Scientist: The target is uS9, a protein of the small ribosomal subunit. Its sequence is: MSQNAAVYWGTGRRKCAIARVRLVPGSGELVINGRPGDEYLHFRQPLMSLAKAPLETLGLENQYNIIVNASGGGVAGQAGAIRLGIARALCELSPDNRRPLKVEGYLSRDPRAKERRKYGLKKARKAPQFSKR

The starting binder is a nanobody, numbered sequentially rather than by an antibody scheme: EVQLVESGGGLVQAGESLRLSCAASGSTDGILTMGWYRQPPGKQREGVAAINRFDLTYYAESVKGRFAISKANAKNTVYLQMNSLRPEDTAVYYCKVFERGTTYWGQGTQVTVSS

Computed backbone of the complex, before any changes:
Amino acid sequence: MSQNAAVYWGTGRRKCAIARVRLVPGSGELVINGRPGDEYLHFRQPLMSLAKAPLETLGLENQYNIIVNASGGGVAGQAGAIRLGIARALCELSPDNRRPLKVEGYLSRDPRAKERRKYGLKKARKAPQFSKR
Amino acid sequence: EVQLVESGGGLVQAGESLRLSCAASGSTDGILTMGWYRQPPGKQREGVAAINRFDLTYYAESVKGRFAISKANAKNTVYLQMNSLRPEDTAVYYCKVFERGTTYWGQGTQVTVSS
């Protein structure tokens, strides 16, 4: 049985929050600390959407149940930790998932890493010409 | 504001094939994933296949090896090739599009597989 069961693990962190995530085959249910995920997140739909975004971006939201052990921080921080945990579990499912998840920023623990790249440009680091934005 | 037009459903015999298509129009630049869901009679809607903007594909276990999803990027169209159809594949098939933050559904097309 265990050799046929597809279980994918990922741990996410956000400030003081830690989320250990398991993805198992299923219908898309979210369970956090043994409770329905929507109940756990106080029926705040933006947090539910934030947490599940990696699955929806890949098109897998109805093929895996999400089982989470979360601790620390508040529910908003935990929702962010869950998102990172799901993204990491999806990379374990297939390395090919990494690029779409990275492009959307789901694998980033430190948004300042993106800002550091911006700051590290020695050419035109100030005045926003029309380069990108 | 994405509009979806589905086609290709119908009645077929077990073992035969069908090809579904779904064309997306409107503001399509933000589409991340296109896919197919189905709702069998008296059952919940279930995922069938998906393809994302990086051309990664995913399939429900019950259709793996028999169904193939593909897309034509120039037409914003997704296709579902359904081979070796079985009576349990009978369902209303829905096209789904995910644009960051928003999900769009087609109206559904009936697929009926007789034994």
């Amino acid at each position: 049985m265990s050799q046929n069961a597809a279980v994918y693990w990922g741990t996410g962190r956000r400030k003081c929050a830690i989320a250990r995530v398991r993805l198992v085959p299923g219908s898309g249910e979210l369970v956090i600390n043994g409770r329905p995920g929507d109940e756990y997140l106080h029926f705040r739909q933006p947090l539910m959407s934030l947490a599940k975004a990696p699955l929806e971006t890949l098109g897998l939201e109805n093929q895996y149940n999400i089982i989470v052990n979360a601790s620390g921080g508040g529910v908003a921080g935990q929702a962010g930790a869950i998102r990172l945990g799901i993204a990491r579990a999806l990379c374990e499912l297939s390395p090919d998932n990494r690029r779409p998840l990275k492009v959307e920023g789901y694998l980033s623990r430190d948004p300042r890493a993106k800002e550091r790249r911006k700051y590290g440009l020695k050419k035109a680091r100030k005045a926003p010409q029309f380069s990108k934005r | 504001e994405v509009q979806l037009v589905e086609s290709g459903g119908g009645l077929v015999q077990a073992g035969e094939s069908l090809r579904l298509s779904c064309a997306a129009s409107g503001s399509t630049d933000g589409i991340l994933t296109m896919g197919w869901y189905r709702q069998p009679p008296g059952k919940q809607r279930e995922g069938v296949a998906a393809i994302n903007r990086f051309d990664l594909t995913y399939y429900a276990e019950s259709v793996k090896g028999r169904f193939a999803i593909s897309k034509a990027n120039a037409k914003n169209t997704v296709y579902l090739q359904m081979n070796s159809l079985r009576p349990e594949d009978t369902a209303v098939y829905y096209c789904k599009v995910f644009e960051r933050g928003t999900t769009y559904w087609g109206q559904g097309t009936q697929v009926t597989v007789s034994s």

Where does it sit?

Colleague: Against two stretches of the target: a helix and loop carrying Glu56 to Gln63, and a largely helical region from Asp96 to Glu104. All structures and binding effects here are computed predictions, not measurements.

Scientist: What does Leu56Trp + Tyr59Leu do in CDR2?

Colleague: It ranks far worse than the start, with no reliable pose. Binder Leu56 originally rests against target Asp96 and Pro100, while Tyr59 grazes target Gln63. Tryptophan may be too bulky there, but the two replacements cannot be separated.

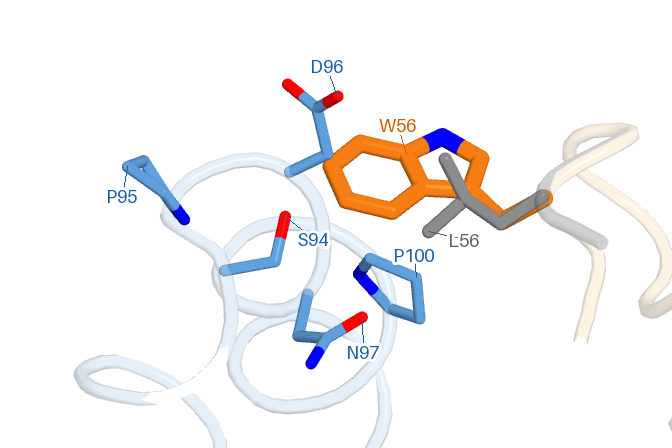
Leu56Trp overlaid on the earlier pose near target Asp96, Asn97 and Pro100, with the old side chain gray, the new one orange and target residues blue. The close-ups each come from a single predicted structure, whose polar contacts are dashed; the text goes by what most predictions agree on, which may be fewer bonds.

Scientist: And Leu32Ser + Phe98Leu, in CDR1 and CDR3?

Colleague: This variant scores far below the start and cannot be placed with confidence. In the starting design, Leu32 lies against target Glu104, and Phe98 covers target Glu56 and Thr57. Shrinking both may remove too much packing.

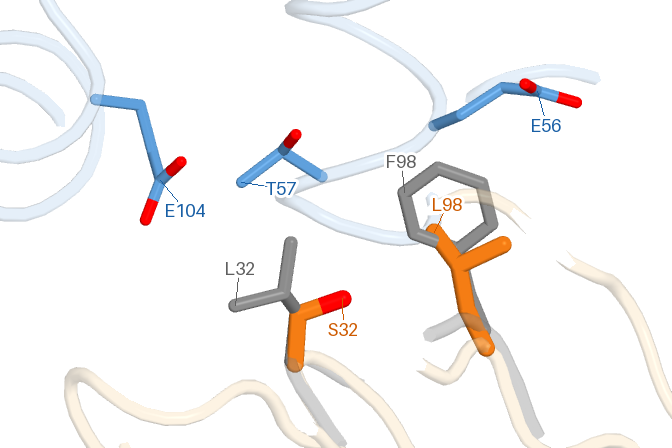
Leu32Ser + Phe98Leu overlaid on the earlier pose, with target Glu56, Thr57 and Glu104.

Scientist: What about Leu56Met + Tyr58Asn in CDR2?

Colleague: It ranks better and becomes the best design so far. Flexible Met56 keeps the contacts with target Asp96 and Pro100. Asn58 still touches target Leu60, but trades tyrosine's hydrogen bond to target Asn97 for one to the backbone of target Leu58. Target Glu56 also gains a salt bridge from binder Lys96 and a backbone hydrogen bond from binder Thr33. The pair may let the nanobody settle more snugly.

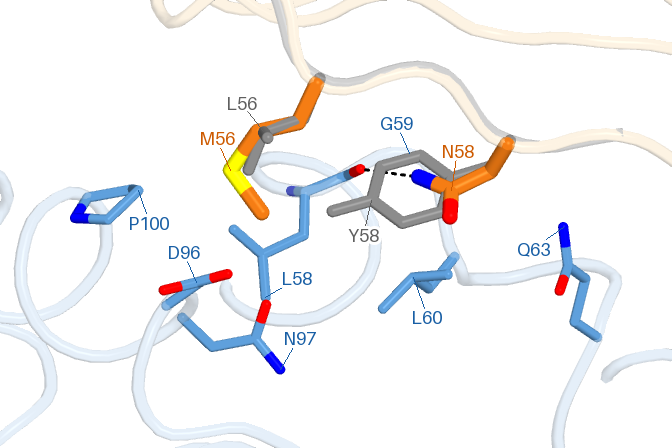
Leu56Met + Tyr58Asn near target Leu58, Leu60, Asp96 and Pro100, with the old binder overlaid on the new pose.

Scientist: How does Phe54Tyr + Phe98Leu fare?

Colleague: Predicted binding is reduced. In CDR2, Tyr54 keeps the contact with target Pro100, leaves target Arg99 and hydrogen-bonds to target Glu104. Leu98 touches target Glu56 but no longer Thr57, and binder Lys96 loses its salt bridge to that glutamate.

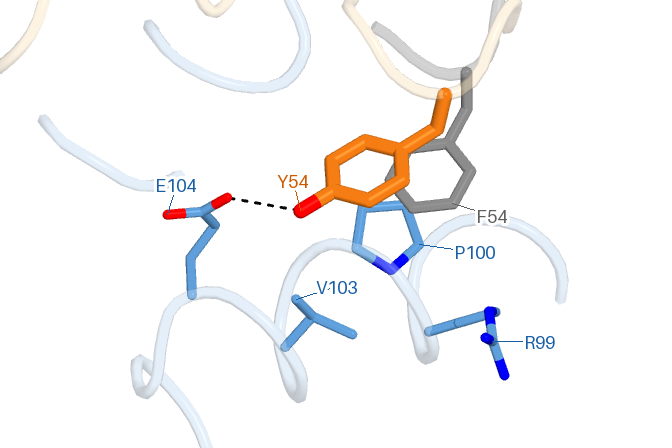
Phe54Tyr with target Arg99, Pro100, Val103 and Glu104.

Scientist: And Phe54Tyr alone?

Colleague: That scores above the best design so far and is kept. The ring still meets target Pro100, and the added hydroxyl's bond to target Glu104 probably explains the gain. Binder Met56 also shifts from target Asp96 to target Leu58. The comparison points to Phe98Leu as the liability in the previous variant.

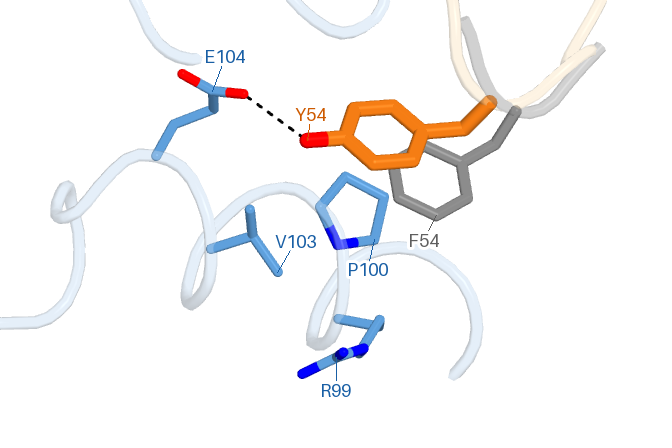
Phe54Tyr beside target Arg99, Pro100, Val103 and Glu104.

Scientist: What happens with Thr33Ser + Gly101Leu, in CDR1 and CDR3?

Colleague: Predicted binding is improved, so both carry forward. Leu101 rests against target Ser49, which glycine scarcely reaches. Ser33 keeps the hydrogen bond to target Glu56's backbone but drops the one to Thr57. Binder Asn52 takes over from Asn58 in bonding to target Leu58's backbone, Met56 returns to target Asp96, and Arg100 loses its salt bridge to target Glu104. Neither replacement can take the credit alone.

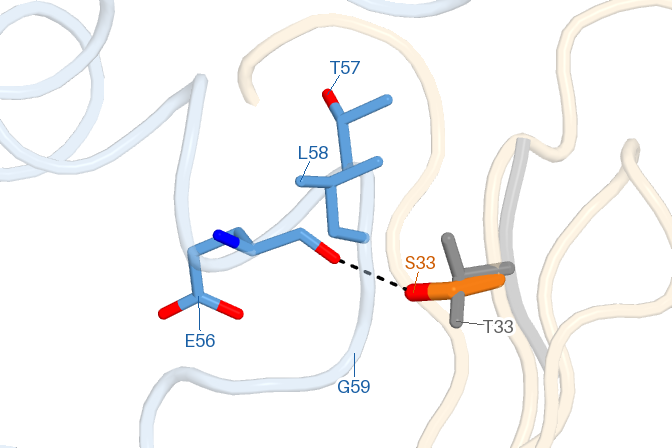
Thr33Ser with target Glu56, Thr57, Leu58 and Gly59.

Scientist: How about Tyr54Val + Phe98Leu?

Colleague: It ranks far worse. Val54 touches target Arg99, Pro100 and Val103, but has no hydroxyl for Glu104. Leu98 loses the contact that phenylalanine now makes with target Ala53. Binder Asn52 also loses its bond to the target backbone, and a new salt bridge from binder Arg53 to target Glu104 apparently fails to compensate.

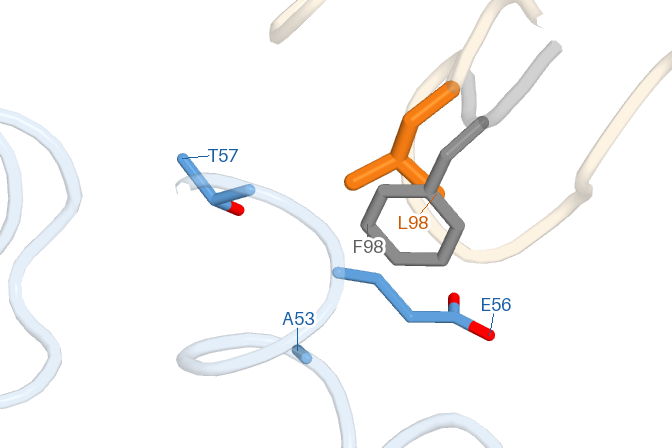
Phe98Leu with target Ala53, Glu56 and Thr57.

Scientist: What does Tyr54Asp + Asn58Asp do?

Colleague: Predicted binding is greatly reduced, and the pose changes. Asp54 has no lasting contact. Whereas Asn58 hydrogen-bonds to target Gln63 and the backbone of target Gly59, Asp58 pairs with target Arg35 and meets target His42 and Phe43. The original site is rich in acidic residues and may repel the added negative charge.

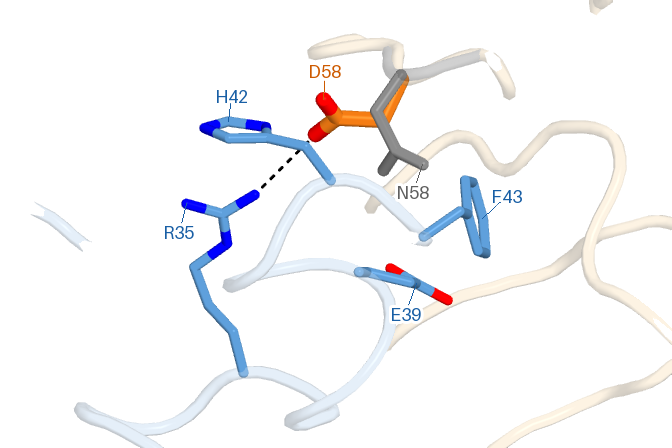
Asn58Asp near target Arg35, Glu39, His42 and Phe43, with the old binder overlaid on the new pose.

Scientist: And Asp55Glu, also in CDR2?

Colleague: Predicted binding is essentially unchanged, and Asp55 stays. The charge is the same, and neither side chain holds a contact with the target.

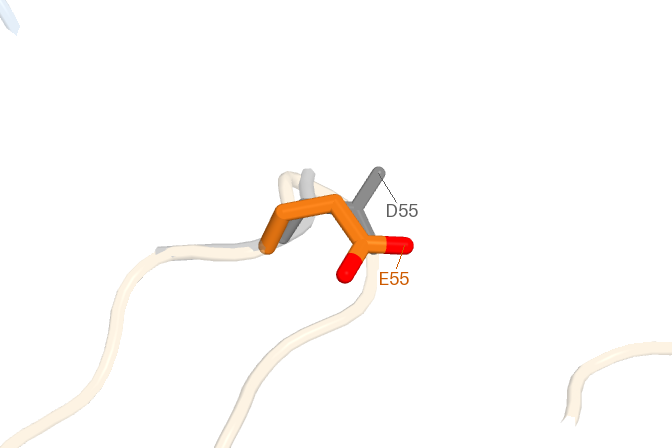
Asp55Glu, with no target residue close enough to draw.

Scientist: What comes of Asn58Lys + Thr103Ser?

Colleague: It scores below the best design so far. Lys58 still touches target Leu60 but loses the hydrogen bonds to target Gly59 and Gln63. In CDR3, Ser103 gains one to target Glu56, which threonine only brushes. A short amide that both donates and accepts hydrogen bonds may suit the target loop better than lysine, though this pair does not isolate that effect.

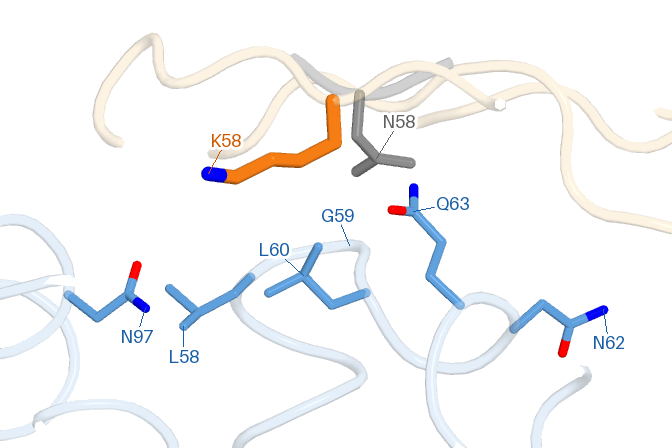
Asn58Lys with target Gly59, Leu60 and Gln63.

Scientist: What about Tyr54Ile?

Colleague: It ranks worse. Isoleucine contacts target Asp96 and Pro100, but the hydrogen bond to target Glu104 is gone. As with phenylalanine, nonpolar contact alone seems to offer less than a ring with a hydroxyl.

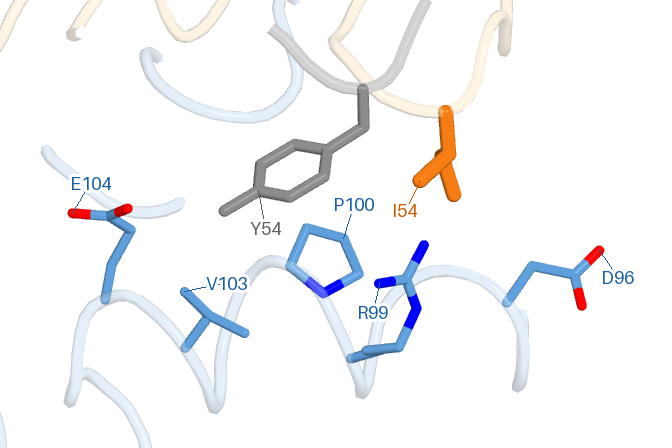
Tyr54Ile with target Asp96, Pro100 and Glu104.

Scientist: And Leu32Trp in CDR1?

Colleague: Predicted binding is reduced. Leu32 now lies against target Thr57, and tryptophan finds no additional partner. Binder Thr103 gains a hydrogen bond to target Glu56, while Phe98 loses touch with target Ala53, so the bulk may nudge CDR3 out of place.

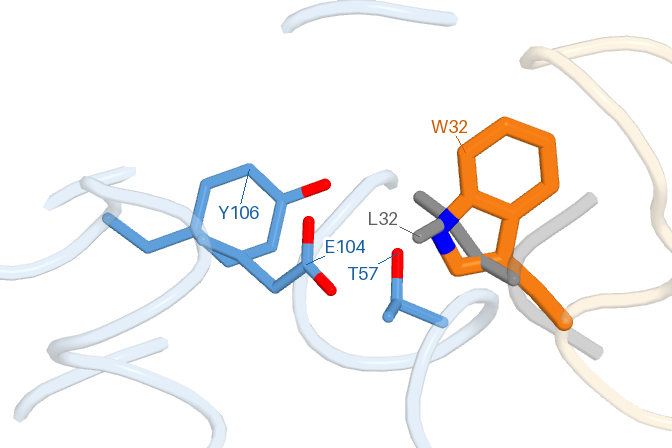
Leu32Trp with target Thr57, Glu104 and Tyr106.

Scientist: How does Leu32Ser + Phe98Tyr compare?

Colleague: It ranks about the same and is not adopted. Ser32 still touches target Thr57, and Tyr98 covers target Glu56 and Thr57, though no longer Ala53. Serine is tolerated in this setting, which suggests that the ring at binder position 98 matters more than leucine at 32.

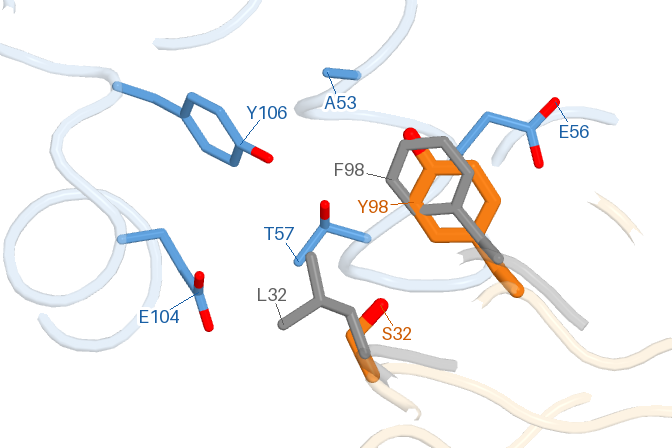
Leu32Ser + Phe98Tyr with target Ala53, Glu56, Thr57 and Glu104.

Scientist: What about Ala50Tyr + Lys96His, in CDR2 and CDR3?

Colleague: That scores far below the best design so far, and no dependable pose emerges. Ala50 fits against target Gly59, where tyrosine may lack room. Lys96 bridges target Glu56 and Glu61, a job that the shorter, mostly neutral histidine is unlikely to do. Either replacement could be responsible.

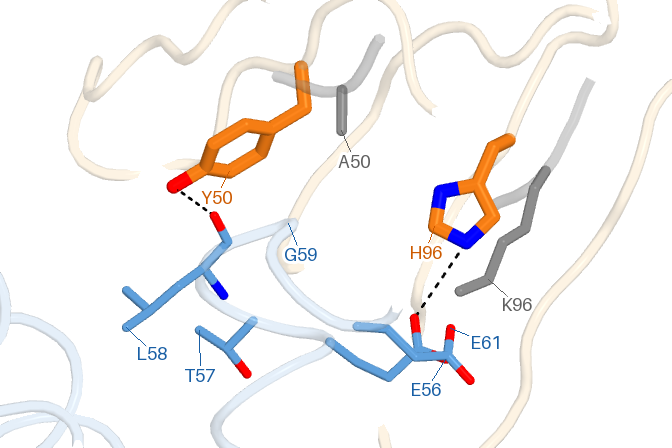
Ala50Tyr + Lys96His with target Glu56, Gly59 and Glu61.

Scientist: And Met34Ser + Arg100Gly, in CDR1 and CDR3?

Colleague: This variant ranks better, and both replacements are kept. Neither position has a stable target contact before or after, so the contacts do not explain the gain.

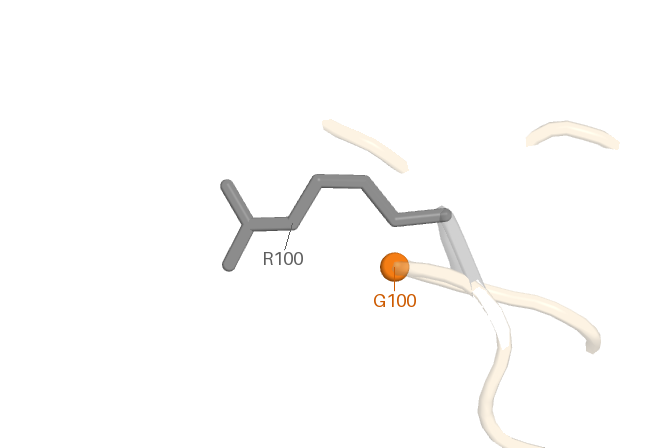
Arg100Gly, with no target residue near enough to show.

Scientist: What does Ser33Gly do?

Colleague: Predicted binding is sharply reduced, leaving the pose uncertain. Ser33 hydrogen-bonds to the backbone of target Glu56, as threonine does in earlier designs. Glycine lacks their hydroxyl and may also loosen CDR1.

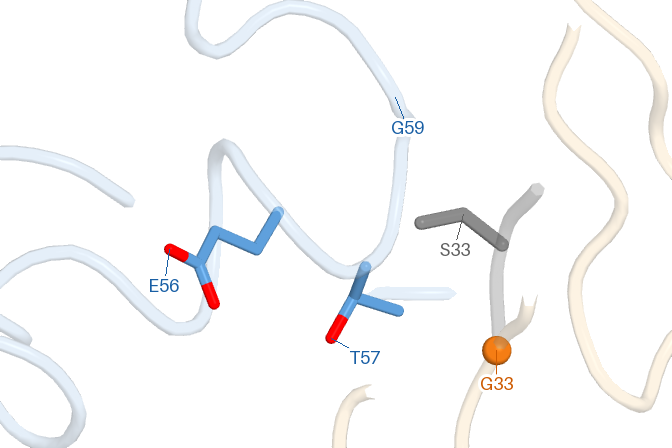
Ser33Gly with target Glu56, Thr57 and Gly59.

Scientist: Which design is best overall?

Colleague: The one carrying Thr33Ser + Met34Ser + Phe54Tyr + Leu56Met + Tyr58Asn + Arg100Gly + Gly101Leu. It ranks far better than the start and has a confidently predicted interface. Its sequence is: EVQLVESGGGLVQAGESLRLSCAASGSTDGILSSGWYRQPPGKQREGVAAINRYDMTNYAESVKGRFAISKANAKNTVYLQMNSLRPEDTAVYYCKVFEGLTTYWGQGTQVTVSS

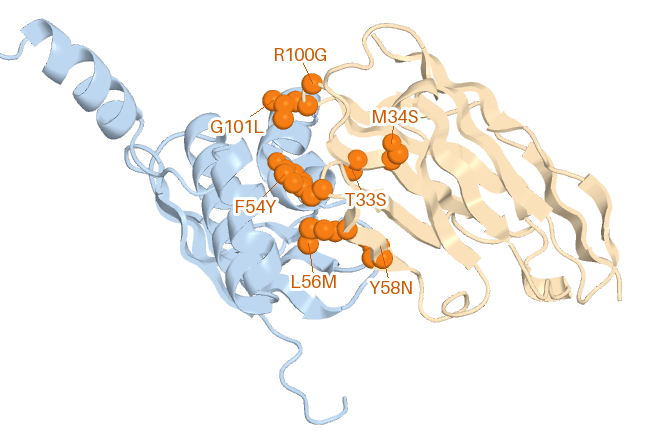
The final complex, with the target pale blue, the binder pale orange and side chains that differ from the start as orange spheres.

Scientist: So what does this target want from a binder?

Colleague: The predictions favor small polar side chains along its exposed backbone: binder Ser33, Asn52 and Asn58 bond to target Glu56, Leu58 and Gly59, respectively. They also favor partners for its glutamates, with binder Lys96 bridging target Glu56 and Glu61, framework Tyr37 bonding to target Glu61, and Tyr54 reaching target Glu104 while resting on target Pro100. For packing, they favor an aromatic ring at binder position 98 over target Glu56 and Thr57, and the best design keeps small Ala50 and medium-sized Leu32 and Met56.

On the binder, they argue against glycine at 33, leucine at 98, tryptophan at 32 and losing the hydroxyl at 54. On the weaker evidence of paired replacements, they also disfavor large rings at 50 or 56, histidine at 96, and charged side chains at 54 or 58.